The starting design is a nanobody that sits against a largely helical patch of its target, a winged helix-turn-helix transcriptional regulator from Nitrosomonas sp.

Target sequence: MPERTEKEIYQIIWLIRRLFRAFAQKSAENLETFGISVADRAVMEFLYPEKKLSVPEIAKQYHVSRQHVQATVNSLLNQELVLSLENPRHKRSPHIMLNENGRMLFESVLRKDEETIKVLFSHLEKNDVHITLKTLQSLLAKLN

Starting nanobody: EVQLVESGGGLVQAGGSLRLSCVASGIGANLGFMAWYRQPPGNERDWVATIGPGTIKYADSVKGRFTVSRDNAKNTLYLQMNSLEPEDTATYYCWDFVRDIWGQGTLVTVSS

Numbering is sequential along each chain rather than by an antibody scheme. The binder's Tyr37, Trp47, Thr50 and Trp95 gather around target Thr33, while its Phe33 and Phe97 cover a hydrophobic surface formed by target Phe34, Leu81 and Leu105. CDR2 lies by target Gly35 and Glu80, and CDR3 reaches target Arg111. All structures and effects described here are computed, not measured, and real binding may differ.

The first mutant is T50S+T55A+K57N+F97I. Thr50 and Lys57 hydrogen-bond to the target backbone at Thr33 and Gly35 respectively, Thr55 grazes target Gly35 and Gln79, and Phe97 rests on target Phe34 and Leu105. Carrying these mutations, the nanobody is probably a weaker binder than the starting design. It has no reliable placement, perhaps because several contacts are disturbed together.

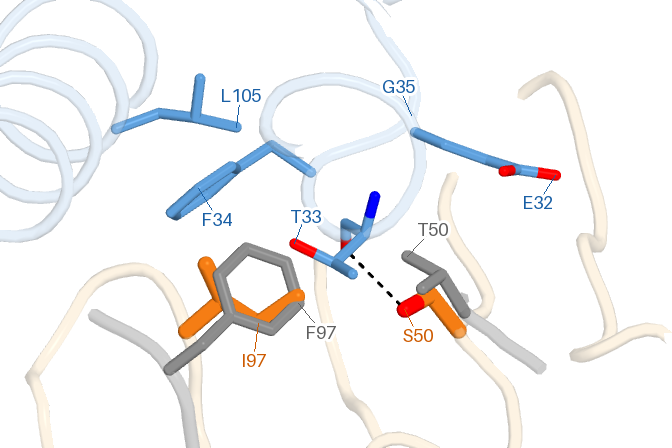
F97I and T50S near target Thr33, Phe34 and Leu105, with old side chains gray, new ones orange and target residues blue. Here and below, any dashes link polar atoms that lie close in one sampled model; some don't hold up in repeat predictions, and the text doesn't count them.

P53I+F97L alters the proline against target Glu80 and the ring against target Phe34 and Leu105. With these changes, the complex is predicted to form more readily, and this mutant becomes the current lead. Leu97 keeps the ring's contacts, and Ile53 adds target Gln79. Trp95, Val98 and Asp100 gain packing against target Phe34, Asn101 and Arg111 respectively, while Tyr37 and Lys57 lose packing and Val98 loses a backbone hydrogen bond. The binder may be settling into a better fit.

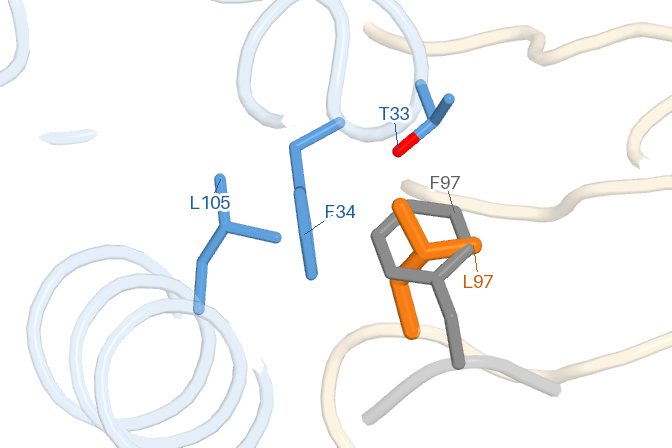
F97L beside target Phe34 and Leu105.

I53F+K57L+W95P+L97E replaces Ile53, on target Gln79 and Glu80, the now loosely engaged Lys57, and two residues covering target Phe34. Predicted binding strength shrinks sharply. No pose is dependable, and putting proline and a charge over a hydrophobic surface is a plausible cause.

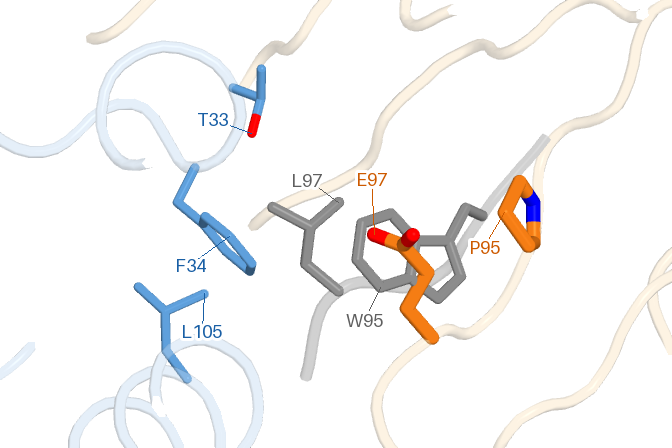
L97E and W95P, overlaid on the earlier pose, near target Phe34 and Leu105.

I53Y+T55V+Y58F+L97F changes two neighbors of target Gln79, the noncontacting Tyr58, and the leucine on target Phe34. This mutant is probably a far weaker binder than the current lead. Its placement is uncertain, so contacts cannot identify the mutation responsible.

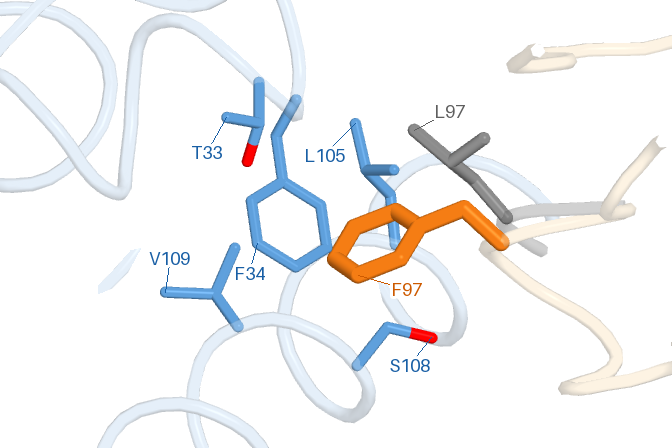
L97F, overlaid on the earlier pose, near target Phe34, Leu105 and Ser108.

F33W+K57L enlarges the ring on target Leu81 and Leu105 and removes the lysine skimming target Glu32 and Gly35. If the binder undergoes both, the complex is expected to form much less readily. No clear arrangement emerges; tryptophan may be too large here, although K57L could contribute.

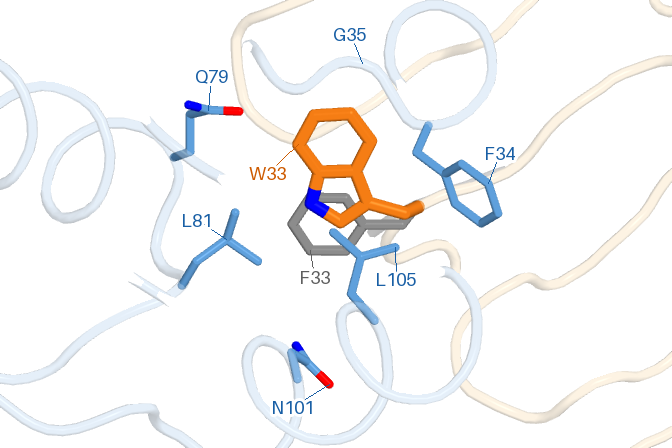
F33W, overlaid on the earlier pose, near target Leu81, Asn101 and Leu105.

I53P+T55S restores proline against target Gln79 and Glu80 and trims the threonine grazing target Gly35 and Gln79. Modelled binding strength falls steeply, leaving no trustworthy pose. The starting design accommodates Pro53, so the cause may be the lost methyl at position 55 or the pairing of Pro53 with Leu97.

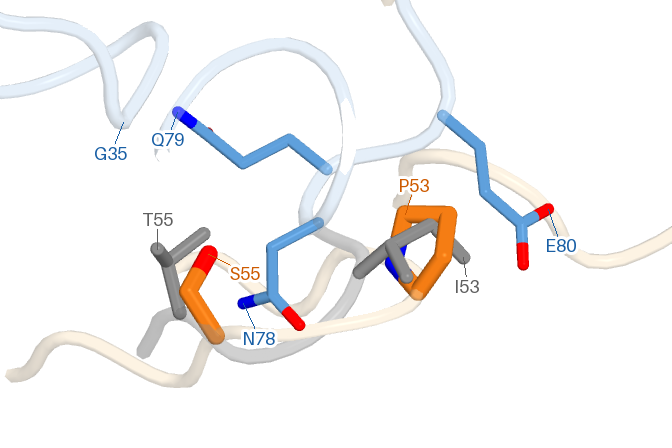
I53P and T55S beside target Gly35, Gln79 and Glu80.

T55N+L97V puts an amide at that same light contact and shortens the leucine on target Phe34 and Leu105. Carrying both, the nanobody probably binds far more weakly than the current lead. It cannot be placed with confidence, and valine may be too short to cover the hydrophobic patch.

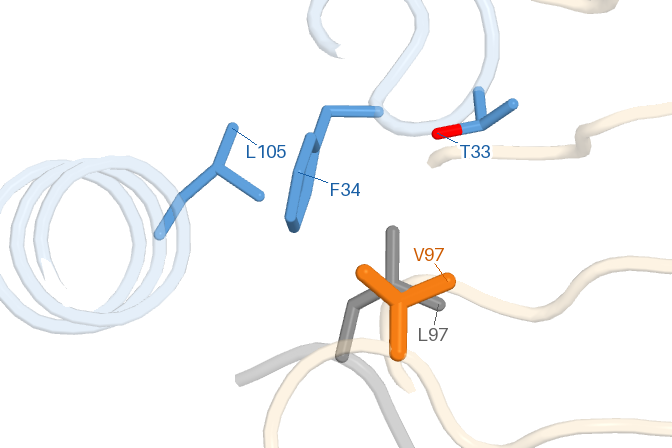
L97V beside target Phe34 and Leu105.

L97P+D100T affects Leu97, whose backbone hydrogen-bonds to target Ser108, and Asp100, which forms a salt bridge with target Arg111. The complex is predicted to form far less readily, and its geometry is unresolved. Proline could distort CDR3, while threonine gives up the charge pair.

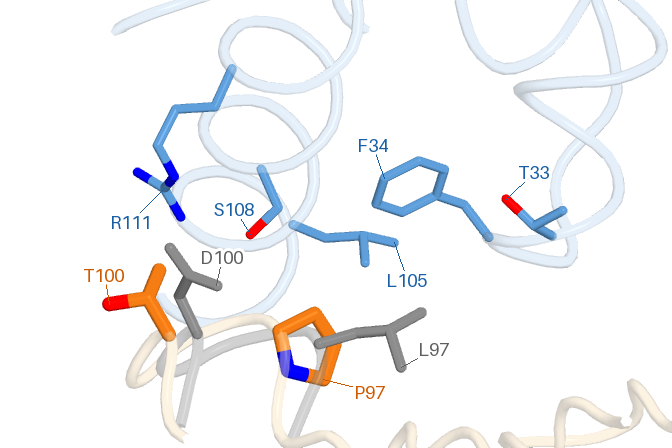
L97P and D100T, overlaid on the earlier pose, near target Phe34, Ser108 and Arg111.

K57R+L97V keeps a positive charge near target Glu32 and shortens the side chain on target Phe34 and Leu105. Computed binding strength drops greatly, again without a settled pose. Suspicion falls on Val97, now shared by two poor mutants, though it is never tested alone.

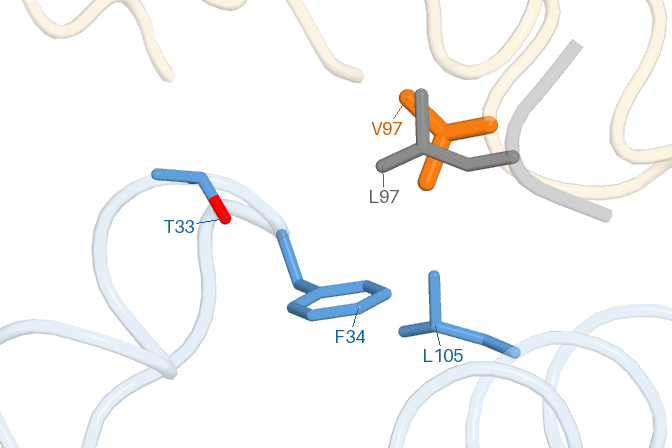
L97V near target Thr33, Phe34 and Leu105.

T55V+D100N swaps a hydroxyl for a methyl near target Gly35 and Gln79 and neutralizes the partner of target Arg111. This mutant is probably a stronger binder than the current lead, and replaces it. Val55 now lies snugly against target Gly35 and Gln79, while Asn100 still touches target Arg111 without the salt bridge. Closer packing may explain the gain, but either mutation could be responsible.

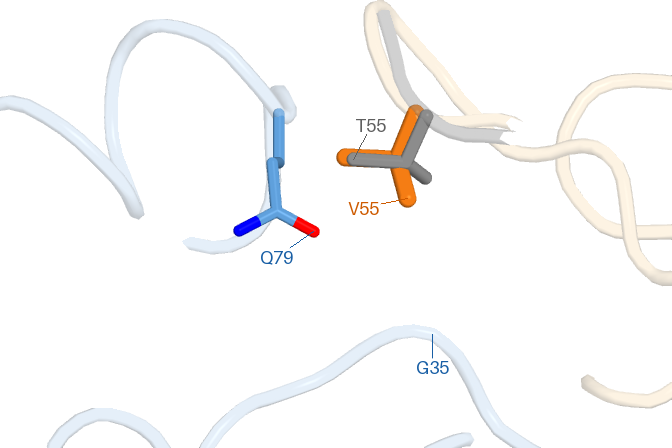
T55V beside target Gly35 and Gln79.

V55M+L97K lengthens that valine and puts a charge in place of the leucine on target Phe34 and Leu105. The complex is expected to form much less readily. No convincing pose remains, consistent with the cost of burying lysine against nonpolar residues, though methionine may also fit badly.

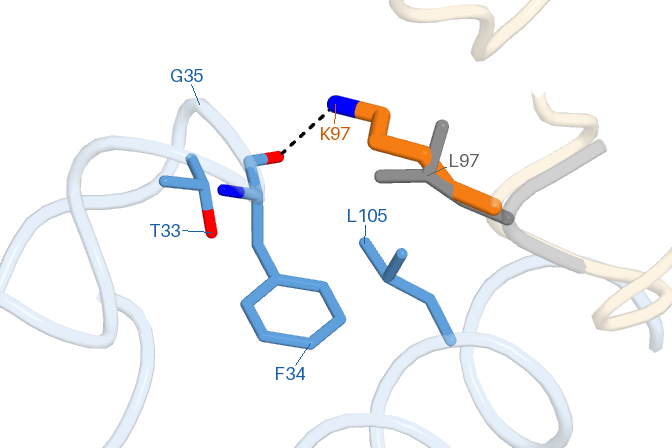
L97K beside target Phe34 and Leu105.

G28N+G52N+I53P+L97F gives side chains to two glycines with no lasting contact, and restores the original residues facing target Glu80 and Phe34. Predicted binding strength grows, making this the current lead. Asn52 hydrogen-bonds to target Gln79 and the backbone of target Phe34, while Asn28 stays unengaged. Pro53 and Phe97 keep their predecessors' contacts, binder Phe33 gains packing against target Leu105, and Val55 loses it against target Gly35. The new hydrogen bonds are the likeliest reason, although no mutant isolates them.

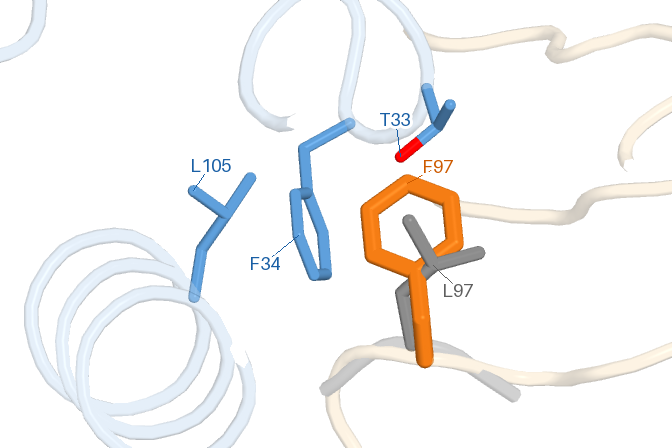
L97F beside target Thr33, Phe34 and Leu105.

T50W+N52T replaces the residues hydrogen-bonded to the target backbone at Thr33 and Phe34. Carrying these mutations, the nanobody is probably a far weaker binder than the current lead. Its position becomes uncertain; tryptophan may crowd the site, and threonine may not reach the asparagine's partners.

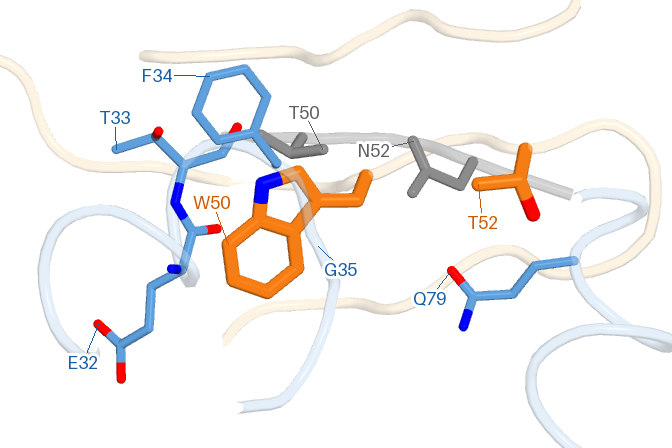
T50W and N52T near target Thr33, Phe34 and Gln79.

P53W+G54N enlarges the proline on target Gln79 and Glu80 and the glycine brushing target Asn78. The complex is predicted to form far less readily. Trp53 keeps both partners and Asn54 has no stable one, so contacts do not explain so large a loss. Strain in the CDR2 turn is one possibility.

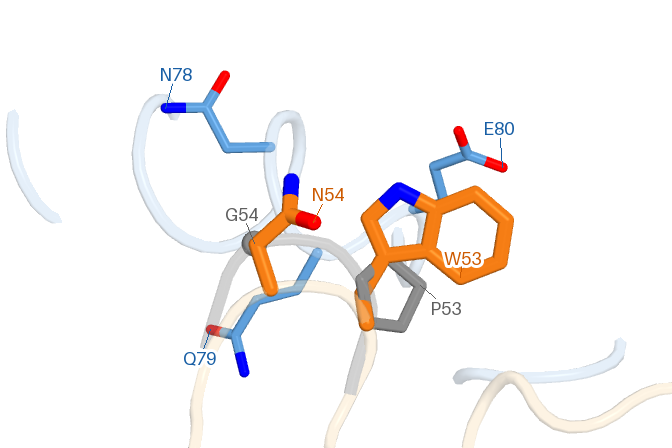
P53W and G54N beside target Asn78, Gln79 and Glu80.

F33L+P53T+V55I+N100K changes the ring on target Leu81, Asn101 and Leu105, two residues on target Gln79, and the asparagine just reaching target Arg111. Modelled binding strength shrinks greatly, with no reliable placement. Reduced hydrophobic cover and repulsion between lysine and arginine are both possible causes.

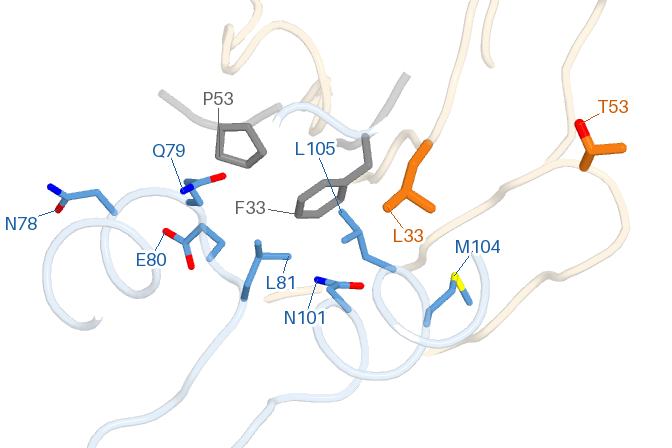
F33L and P53T near target Gln79, Glu80, Leu81 and Leu105.

P53H+R99Y places aromatic rings where proline meets target Gln79 and Glu80 and where arginine grazes target Met104. This mutant probably binds far more weakly than the current lead. Its pose is undetermined, but every mutant with an aromatic residue at position 53 has fared poorly, suggesting that such rings do not suit the turn.

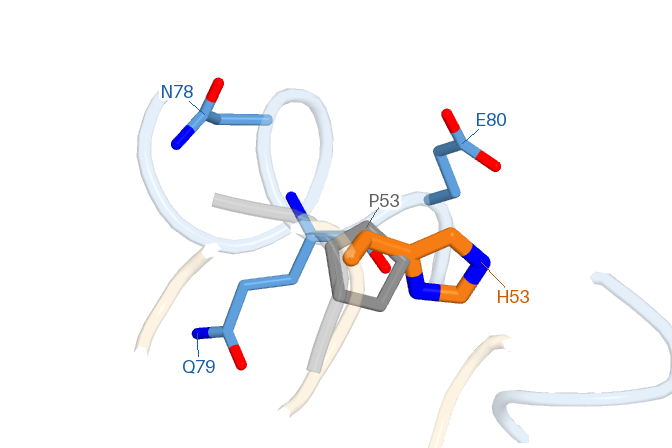
P53H, overlaid on the earlier pose, near target Gln79 and Glu80.

N30R+N52L+G54K+V55F alters the noncontacting Asn30, the asparagine bonded to target Phe34 and Gln79, the glycine near target Asn78, and the valine on target Gln79. The complex is expected to form much less readily. Lys54 meets target Glu80 and Phe55 covers target Asn78 and Gln79, but Leu52 makes only glancing contact, Pro53 loses its packing, and Val98 leaves target Asn101. Added bulk apparently cannot make up for the lost hydrogen bonds and fit.

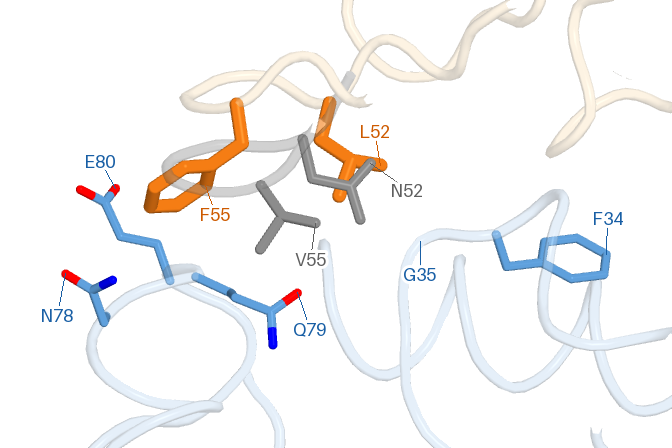
N52L and V55F near target Phe34, Asn78 and Gln79.

The best design overall is the starting nanobody with G28N+G52N+T55V+D100N. It has a confidently modelled interface and is predicted to bind far better than the start.

Final sequence: EVQLVESGGGLVQAGGSLRLSCVASGINANLGFMAWYRQPPGNERDWVATINPGVIKYADSVKGRFTVSRDNAKNTLYLQMNSLEPEDTATYYCWDFVRNIWGQGTLVTVSS

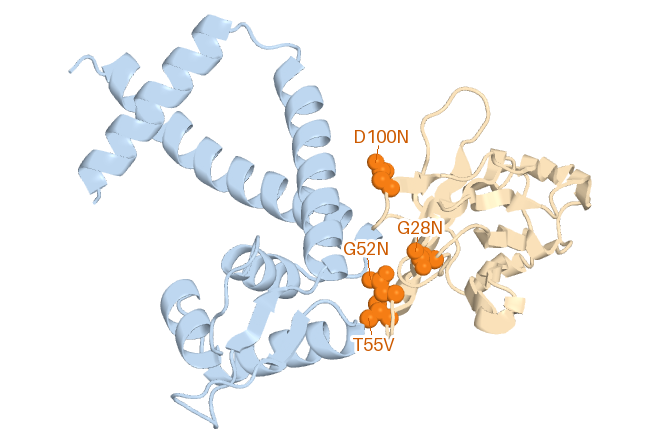
The final complex, with the target pale blue, the binder pale orange and side chains that differ from the start as orange spheres.

Against this target, the predictions favor a hydrophobic center bordered by well-placed hydrogen bonds. The binder's Phe33, Trp95, Val98 and either phenylalanine or leucine at position 97 cover target Phe34, Leu81, Met104 and Leu105, while Trp47 rests on target Glu32 and Thr33. Small polar side chains, Thr50 and Asn52, engage the target backbone, with Asn52 also bonding to target Gln79. Compact nonpolar residues suit the nearby edge: proline or isoleucine at binder position 53, and valine at 55. A salt bridge to target Arg111 appears dispensable.

The predictions disfavor charged, beta-branched or proline residues at position 97, aromatic rings at 53, replacement of Gly54, and changes to the binder's Phe33, Thr50, Asn52 or Trp95. Because every mutant combines several mutations, each of these preferences remains an inference.